# Mutating a minibinder against a DUF3052 domain-containing protein

A tryptophan on a loop, followed directly by an aspartate and a glutamate, was the landmark of the binding site on this target, a DUF3052 domain-containing protein from Mycobacteriales. Nearby lay a helix rich in acidic side chains. An 82-residue minibinder faced this surface with its first helix.

Target sequence: MYGKQTFKIRRTPTLVATGGDNYAARLGVTKGQVVQELGWDEDADSSISEALEDAIGEALLDEDSIDLCDMILLWHRAEDGDLVDTLVDAIRNLADGGRIWLMTPGAGKPGVIPAGEISESAQLAGLAQTKADRFGQWQGSLLTSPHSRK

Starting binder sequence: NEGESEEEQKERRKKMLKTFRRIRWRLRMMLREAAENGGEGAMTEEEQKEALRRMVAENLDYTESELEEIEEFIEESVAEAQ

Predicted starting complex, target first:
Amino acid sequence: MYGKQTFKIRRTPTLVATGGDNYAARLGVTKGQVVQELGWDEDADSSISEALEDAIGEALLDEDSIDLCDMILLWHRAEDGDLVDTLVDAIRNLADGGRIWLMTPGAGKPGVIPAGEISESAQLAGLAQTKADRFGQWQGSLLTSPHSRK
Amino acid sequence: NEGESEEEQKERRKKMLKTFRRIRWRLRMMLREAAENGGEGAMTEEEQKEALRRMVAENLDYTESELEEIEEFIEESVAEAQ
């Protein structure tokens, strides 16, 4: 019933061996983690989402899920509304020690959100921005919860 | 149809595209399992298309106007899986 695995893995050693093109590794995702995707629309880069699904071995949870997640992949453009409100809503599904990767349009694209505004909005939502990285035409911002304490 | 606003049409299209991604991922997992099983259960390209059509029918309510886009999705997904 299934076809033979016919990935034509190119024998180009650099492309196969590098972690630079491995979105799952760059986003810190490993098999078995629970990942939710929020704010997806046609402009999003589905190759990022598909790489995560291949790495975790499961489909990403959609907006209807109420499960606690290890990571939330959040797509947000300036037109989508108030970033603080969006982050507060996303946190409700974030497990202890979980993180949000916020994907905003890269420089020169419609809907860009200034880096200072991202950092401030995260802070207002109770998160800390700990990393920034570029993923193709998207700007990624890693947002984490303050360490929970006893 | 007349009860469906532009906003409702956009939401239905988003749901369809998300469903397409989920179905394509399921095909990739099926192909991976066959490879792990020594090639047992291998599917031809036509069998892969048939599996995708079945998954669309099981997971998506679609209109007649969406059939062309569904067929394009199926063709592209099988081509990408090669």
């Amino acid at each position: 019933m299934y076809g033979k695995q016919t990935f034509k893995i190119r024998r180009t050693p650099t492309l196969v061996a590098t972690g630079g093109d491995n979105y799952a590794a760059r986003l810190g995702v490993t098999k078995g983690q629970v990942v939710q995707e929020l704010g997806w629309d046609e402009d999003a880069d589905s190759s990022i989402s598909e790489a995560l699904e291949d790495a975790i071995g499961e489909a990403l949870l959609d907006e209807d899920s109420i499960d606690l997640c290890d990571m939330i992949l959040l797509w947000h453009r300036a037109e989508d509304g108030d970033l603080v409100d969006t982050l507060v809503d996303a946190i409700r599904n974030l497990a202890d020690g979980g993180r949000i990767w916020l994907m905003t349009p890269g420089a020169g694209k419609p809907g860009v959100i200034p880096a200072g505004e991202i950092s401030e909005s995260a802070q207002l939502a109770g998160l800390a921005q700990t990393k920034a990285d570029r993923f193709g035409q998207w700007q990624g911002s890693l947002l984490t919860s303050p360490h929970s304490r006893k | 149809n007349e009860g469906e606003s532009e906003e409702e049409q956009k939401e239905r299209r988003k749901k369809m595209l998300k469903t397409f991604r989920r179905i394509r991922w399921r095909l990739r997992m099926m192909l991976r399992e066959a490879a792990e099983n020594g090639g047992e259960g291998a599917m031809t390209e036509e069998e892969q298309k048939e599996a995708l059509r079945r998954m669309v029918a099981e997971n998506l309510d679609y209109t007649e106007s969406e059939l062309e886009e569904i067929e394009e999705f199926i063709e592209e997904s099988v081509a990408e899986a090669q």

All structures and effects on binding described here were computed predictions, not laboratory measurements. Each variant was made from, and compared with, the best design up to that point, called the parent.

In the starting model, binder L17 and K18 lay against the target's tryptophan, W40, while binder R13 and K14 met its acidic neighbours. Farther along the binder helix, R21, R24 and R28 formed salt bridges with target carboxylates, and W25 rested on target E53, G57 and E58.

## R to K at position 21 and R to I at position 24

Following these mutations, the binder was predicted to hold the target far less tightly. In the parent, R21 formed salt bridges with target E37 and E53, hydrogen bonded to S49 and lay against E50, which also paired with binder R24. The variant could not be placed reliably on the target. Lysine kept a positive charge and isoleucine removed one, but their effects could not be separated.

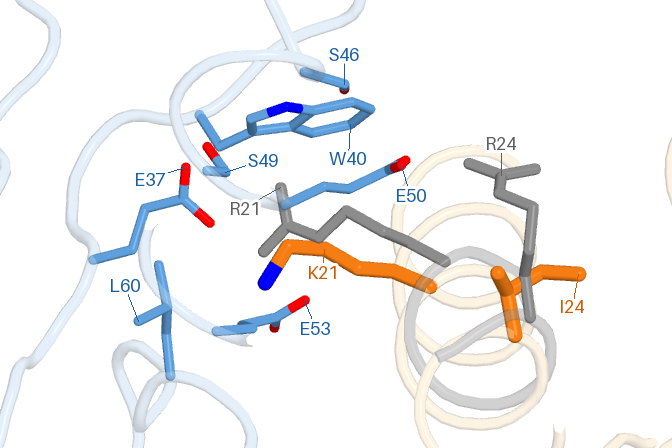
R to K at position 21 and R to I at position 24, overlaid on the parent's pose, with old side chains gray, new ones orange and target residues, including E37, E50 and E53, blue. In every panel, a dashed line is a polar contact in that particular model; the discussion ignores those that don't recur across predictions.

## W to N at position 25

This variant was predicted to bind about as tightly as the parent and was not kept. The small amide gave up tryptophan's contacts with target G57 and E58, but stayed against E53 and hydrogen bonded to it. As the binder shifted, its M29 reached target G57 and its R21 settled against S49, perhaps compensating for the lost ring.

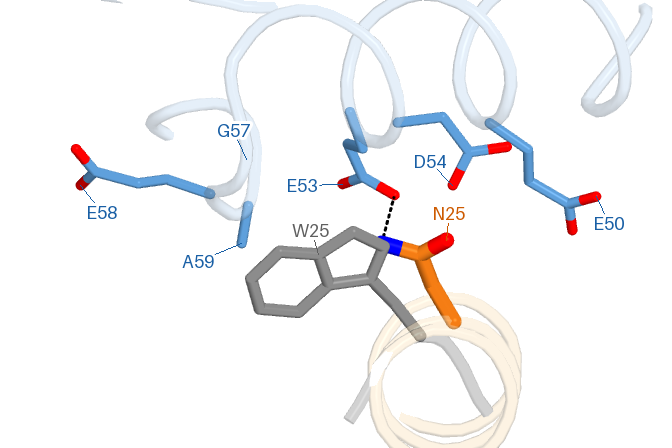
W to N at position 25, with target E53, G57 and E58.

## L to A at position 17 and R to L at position 21

The double variant bound far worse in the prediction, and no dependable arrangement of the complex emerged. Binder L17 had covered target W40 and E42, a surface that alanine would struggle to reach. Leucine at position 21 offered no charge for target E37 and E53. Either loss could have contributed.

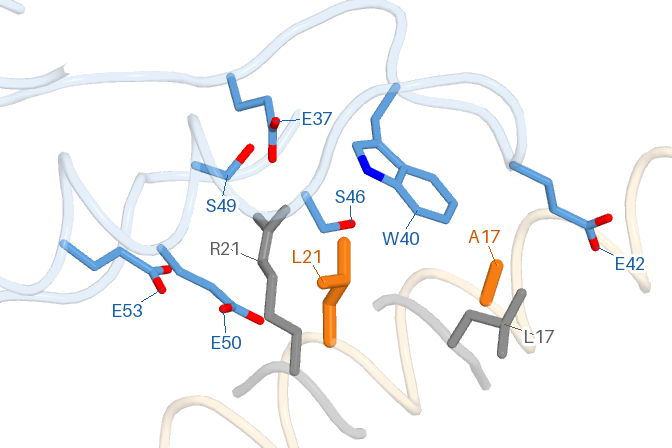
L to A at position 17 and R to L at position 21, with target E37, W40, E42 and E53.

## R to H at position 21

The sequence containing this histidine was modelled as binding much more loosely, with no well-defined position on the target. Changing R21 alone was therefore enough to disrupt the predicted complex. Histidine is shorter than arginine and mostly uncharged at neutral pH, so it probably could not bridge target E37 and E53.

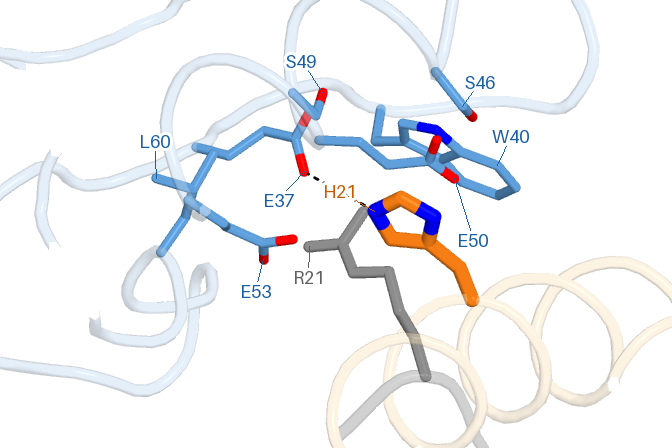
R to H at position 21, with target E37, S49, E50 and E53.

## K to A at position 14 and M to G at position 30

With these mutations, the binder was expected to bind less tightly, and its placement became uncertain. Binder K14 had rested against target D41, whereas M30 had no consistent target contact. Alanine removed a positive charge beside an acidic loop, and glycine may have destabilized the binder helix, but neither mutation was tested alone.

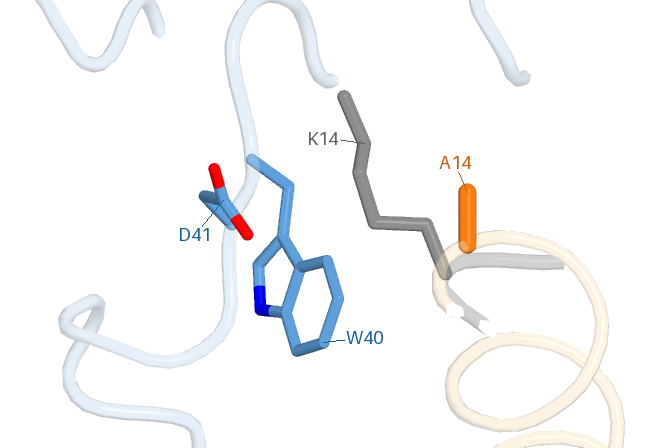
K to A at position 14, overlaid on the parent's pose beside target W40 and D41.

## R to W at position 21

Predicted binding of this variant was far weaker than the parent's, and the model found no convincing way to seat it. Tryptophan is large and can donate a hydrogen bond, but its rigid, neutral ring cannot form salt bridges with target E37 and E53. Bulk apparently did not substitute for arginine's charged tip.

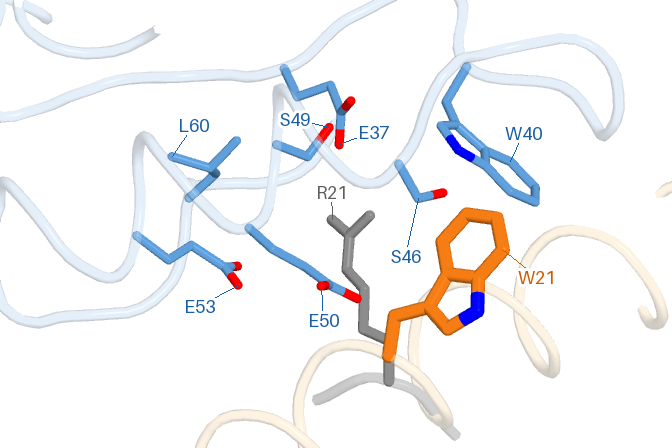
R to W at position 21, with target E37, W40, E50 and E53.

## R to L at position 13

The leucine variant was computed to bind about as well as the parent, which was retained. A salt bridge with target E42 became a simple packing contact, and binder K14 moved against target W40 as the pose adjusted. This salt bridge seemed dispensable, as exposed ion pairs often are because water competes for both partners.

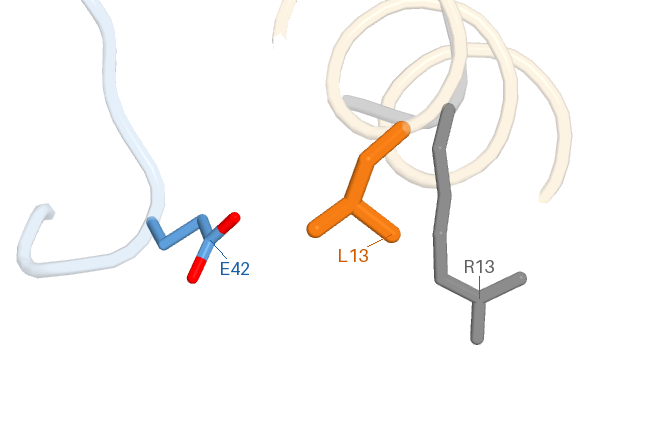
R to L at position 13 beside target E42, with the parent overlaid on the variant's pose.

## K to F at position 18 and R to H at position 32

The sequence containing both mutations bound with essentially unchanged tightness in the model and was not carried forward. Phenylalanine lay against target W40, as lysine had, while histidine lost R32's glancing contact with target D54. In the shifted pose, binder K14 touched W40 and hydrogen bonded to its backbone, and binder R22 paired with target E53. These added contacts brought no clear net gain.

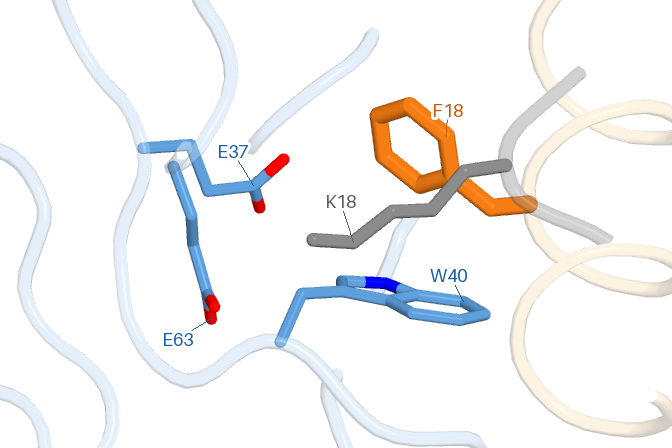
K to F at position 18, with target E37, W40 and E63.

## R to K at position 13 and A to L at position 81

After these mutations, the binder was predicted to bind about as tightly as the parent, which again stayed. Lysine touched target E42 without retaining the salt bridge, and binder K14 gained contact with target W40, much as when position 13 held leucine. Position 81, in the binder's third helix, made no lasting target contact with either side chain.

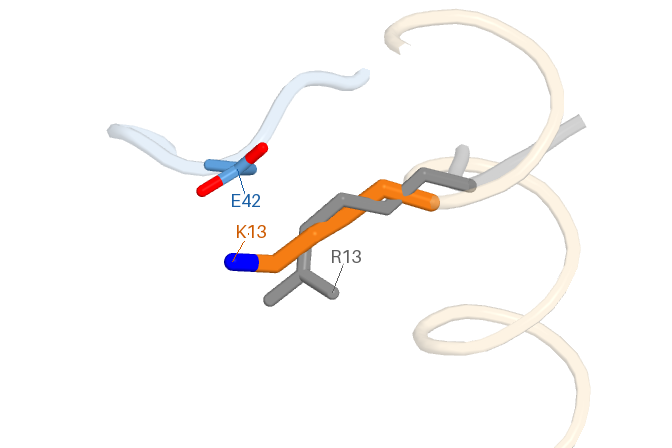
R to K at position 13, with target E42.

## R to A at position 21

The alanine variant was predicted to bind far less tightly than the parent and had no trustworthy bound pose. A methyl group could replace neither the salt bridges with target E37 and E53 nor the hydrogen bond to S49. Because alanine suits helices and rarely causes crowding, the result pointed to the loss of arginine's own interactions.

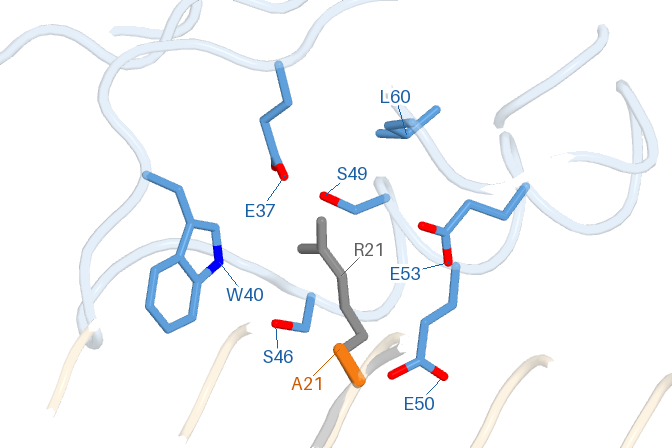
R to A at position 21, overlaid on the parent's pose near target E37, S49 and E53.

## E to P at position 6 and K to M at position 18

This variant bound better in the prediction and became the parent, carrying both mutations forward. Methionine kept the contact with target W40, offering the ring a flexible, uncharged partner. The binder shifted so that its K14 also lay against W40 and its W25 hydrogen bonded to target D54.

Position 6 had no persistent target contact before or after, although removing a glutamate may have eased repulsion from the acidic site. Neither mutation could be credited alone.

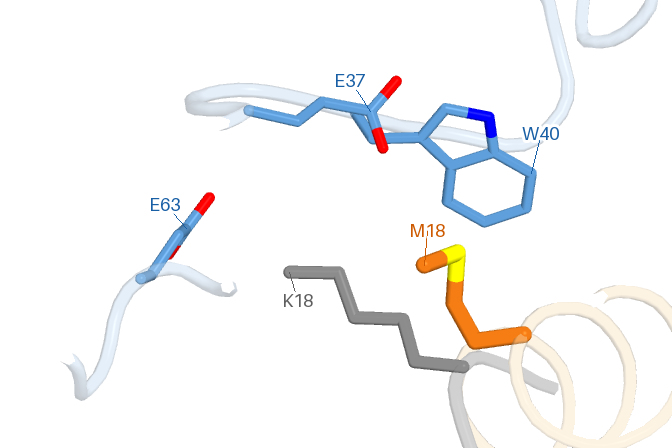
K to M at position 18, with target E37, W40 and E63.

## N to Q at position 1

The sequence beginning with glutamine had about the same predicted affinity as the parent and was set aside. The pose moved, but neither amide engaged the target consistently from the binder's terminal loop.

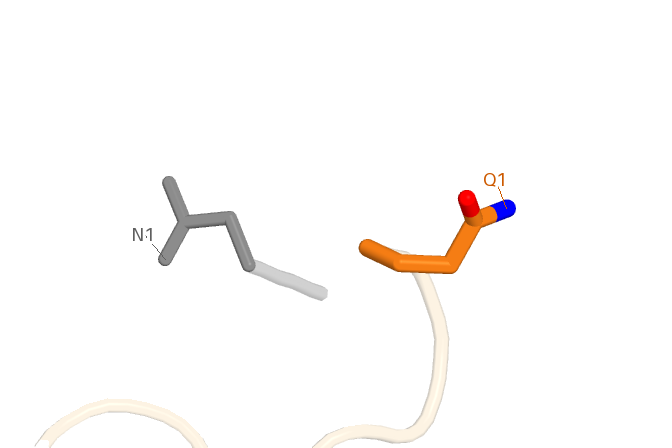
N to Q at position 1, with no target residue near enough to be shown.

## R to N at position 21

Following this mutation, the binder was expected to hold the target less tightly. The short, neutral asparagine only grazed target W40 and S46, and arginine's interactions with E37, S49, E50 and E53 disappeared. In the new pose, binder R22 paired with target D62 and binder W25 reached A59, apparently without making up the loss.

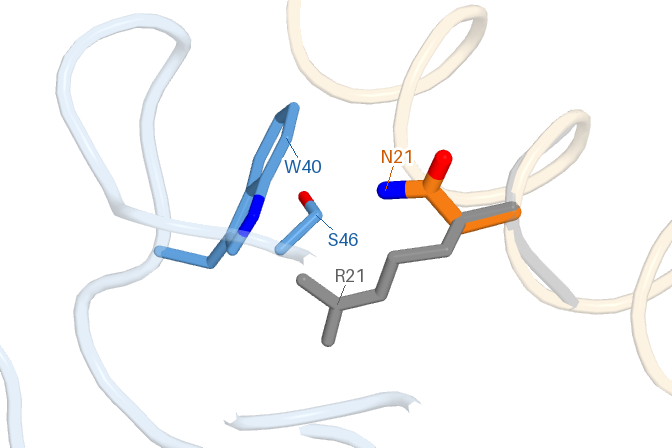
R to N at position 21 near target W40 and S46, with the parent overlaid on the variant's pose.

## L to Q at position 17 and R to P at position 24

This variant was modelled as binding less tightly than the parent. Glutamine still lay against target W40 and E42, but proline lost the salt bridge with E50. As the binder moved, its R13, K14 and R21 lost packing against target E42, W40 and E50, respectively. Proline may have distorted the middle of the helix, and polar glutamine may have suited the tryptophan less well than leucine.

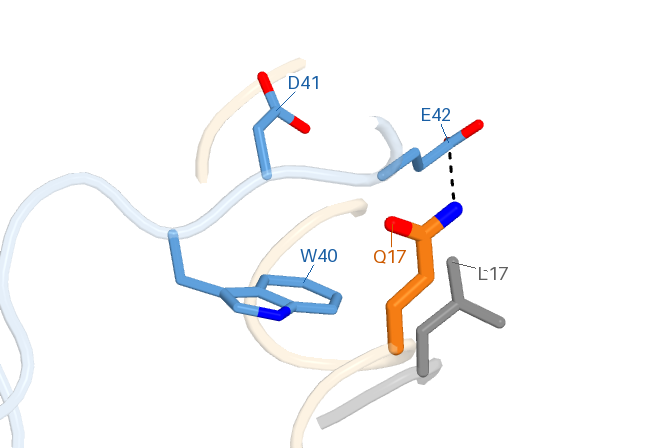
L to Q at position 17, with target W40, D41 and E42.

## W to F at position 25

The phenylalanine variant was predicted to bind far better and became the new parent. The smaller ring kept the contacts with target E53, G57 and E58 and added A59, while binder M29 shifted onto target D54. Hydrogen bonds from binder W25 to D54 and from binder R21 to S49 were lost. Phenylalanine probably fitted more closely where the target helix gave way to a loop, since glycine leaves the backbone accessible to a flat ring.

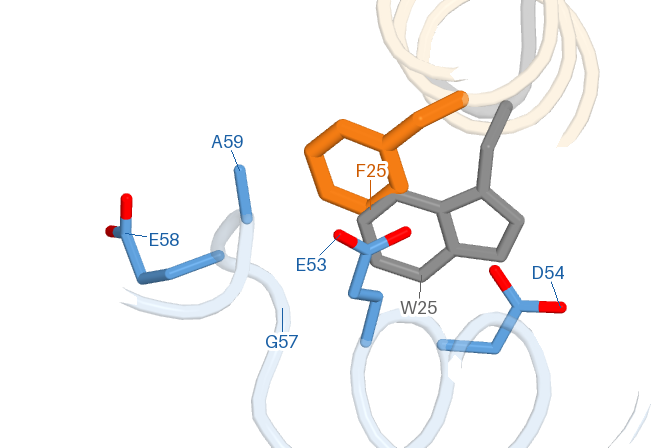
W to F at position 25 near target E53, G57, E58 and A59, with the parent overlaid on the variant's pose.

## F to I at position 25 and M to H at position 29

The sequence containing this pair bound much more loosely in the model. Isoleucine touched target E50 instead of the patch that phenylalanine had covered, and histidine lost methionine's contact with D54. Binder R32 also lost its hydrogen bond to the D54 backbone, although R21 regained target S49. A branched side chain may have been a poor replacement for a flat ring, but the histidine could also have been responsible.

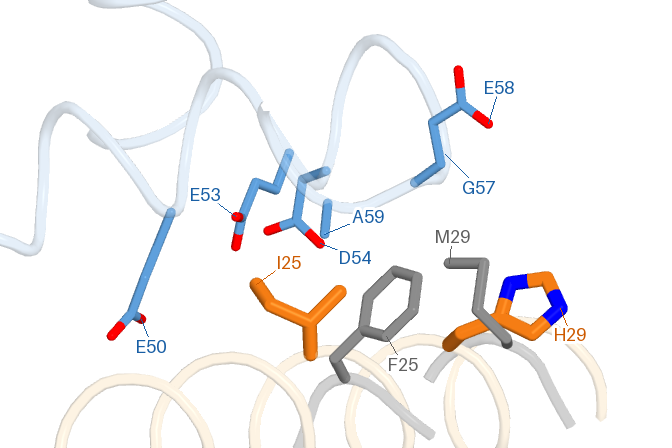
F to I at position 25 and M to H at position 29, with target E50, D54, G57 and A59.

## F to M at position 20

With this mutation, the binder was computed to bind about as tightly as the parent, which was retained. Methionine rested against target I9, which phenylalanine had only brushed. The fuller contact with this hydrophobic loop residue brought no evident benefit.

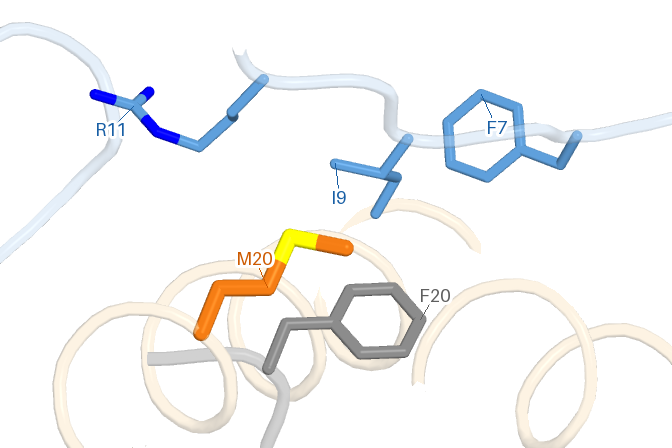
F to M at position 20, with target F7, I9 and R11.

## R to N at position 21, alongside F25

In this background, the asparagine variant was predicted to bind far less tightly than the parent. It again exchanged the salt bridges with target E37 and E53 for marginal contact with W40 and S46. The binder shifted, and its K10 lost a salt bridge with target D41. Phenylalanine at position 25 had evidently not made the arginine dispensable.

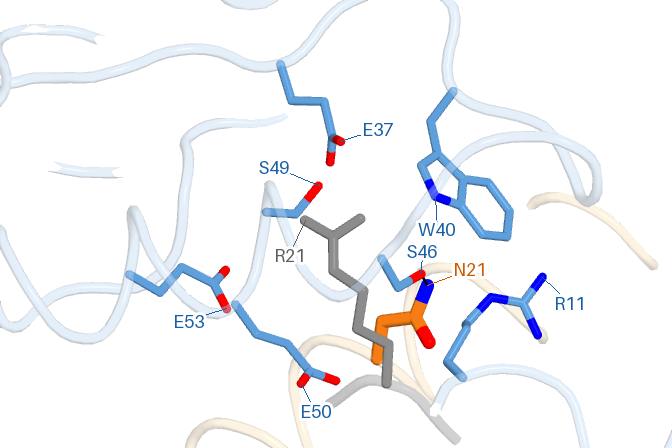
R to N at position 21, with target E37, W40, S46 and E53.

## The final design and the target's preferences

The best design carried E to P at position 6, K to M at position 18 and W to F at position 25. It was predicted to bind far better than the start, with a well-defined interface.

Final binder sequence: NEGESPEEQKERRKKMLMTFRRIRFRLRMMLREAAENGGEGAMTEEEQKEALRRMVAENLDYTESELEEIEEFIEESVAEAQ

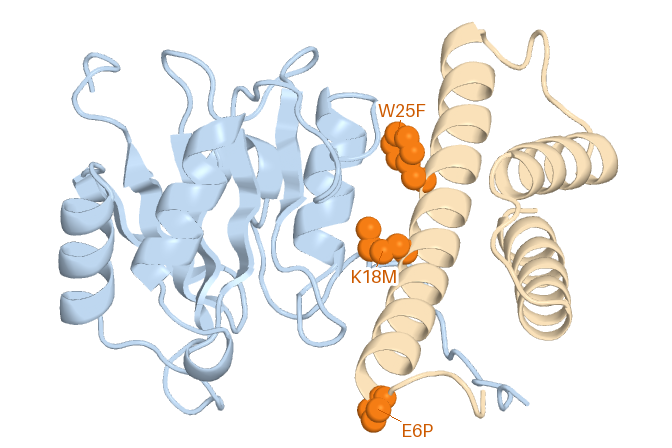
The final complex, with the target pale blue, the binder pale orange and side chains that differ from the start as orange spheres.

The predictions favored a helix that presented positive charges to the acidic surface and nonpolar side chains to the patches beside it. The clearest requirement was arginine at binder position 21, bridging target E37 and E53. Binder K10, R13, R24 and R28 supplied further salt bridges, although position 13 also accepted leucine or lysine. Phenylalanine was the best residue tried at position 25, covering target E53 and G57 to A59, with binder M29 alongside on D54. Around target W40, the favored design placed K14 and the nonpolar L17 and M18, whose separate contributions remained unresolved.

Above all, the predictions argued against replacing R21. On the less direct evidence of paired mutations, they also favored keeping long side chains at positions 14 and 17, avoiding isoleucine at 25 with histidine at 29, and keeping proline and glycine out of the middle and later turns of the binding helix.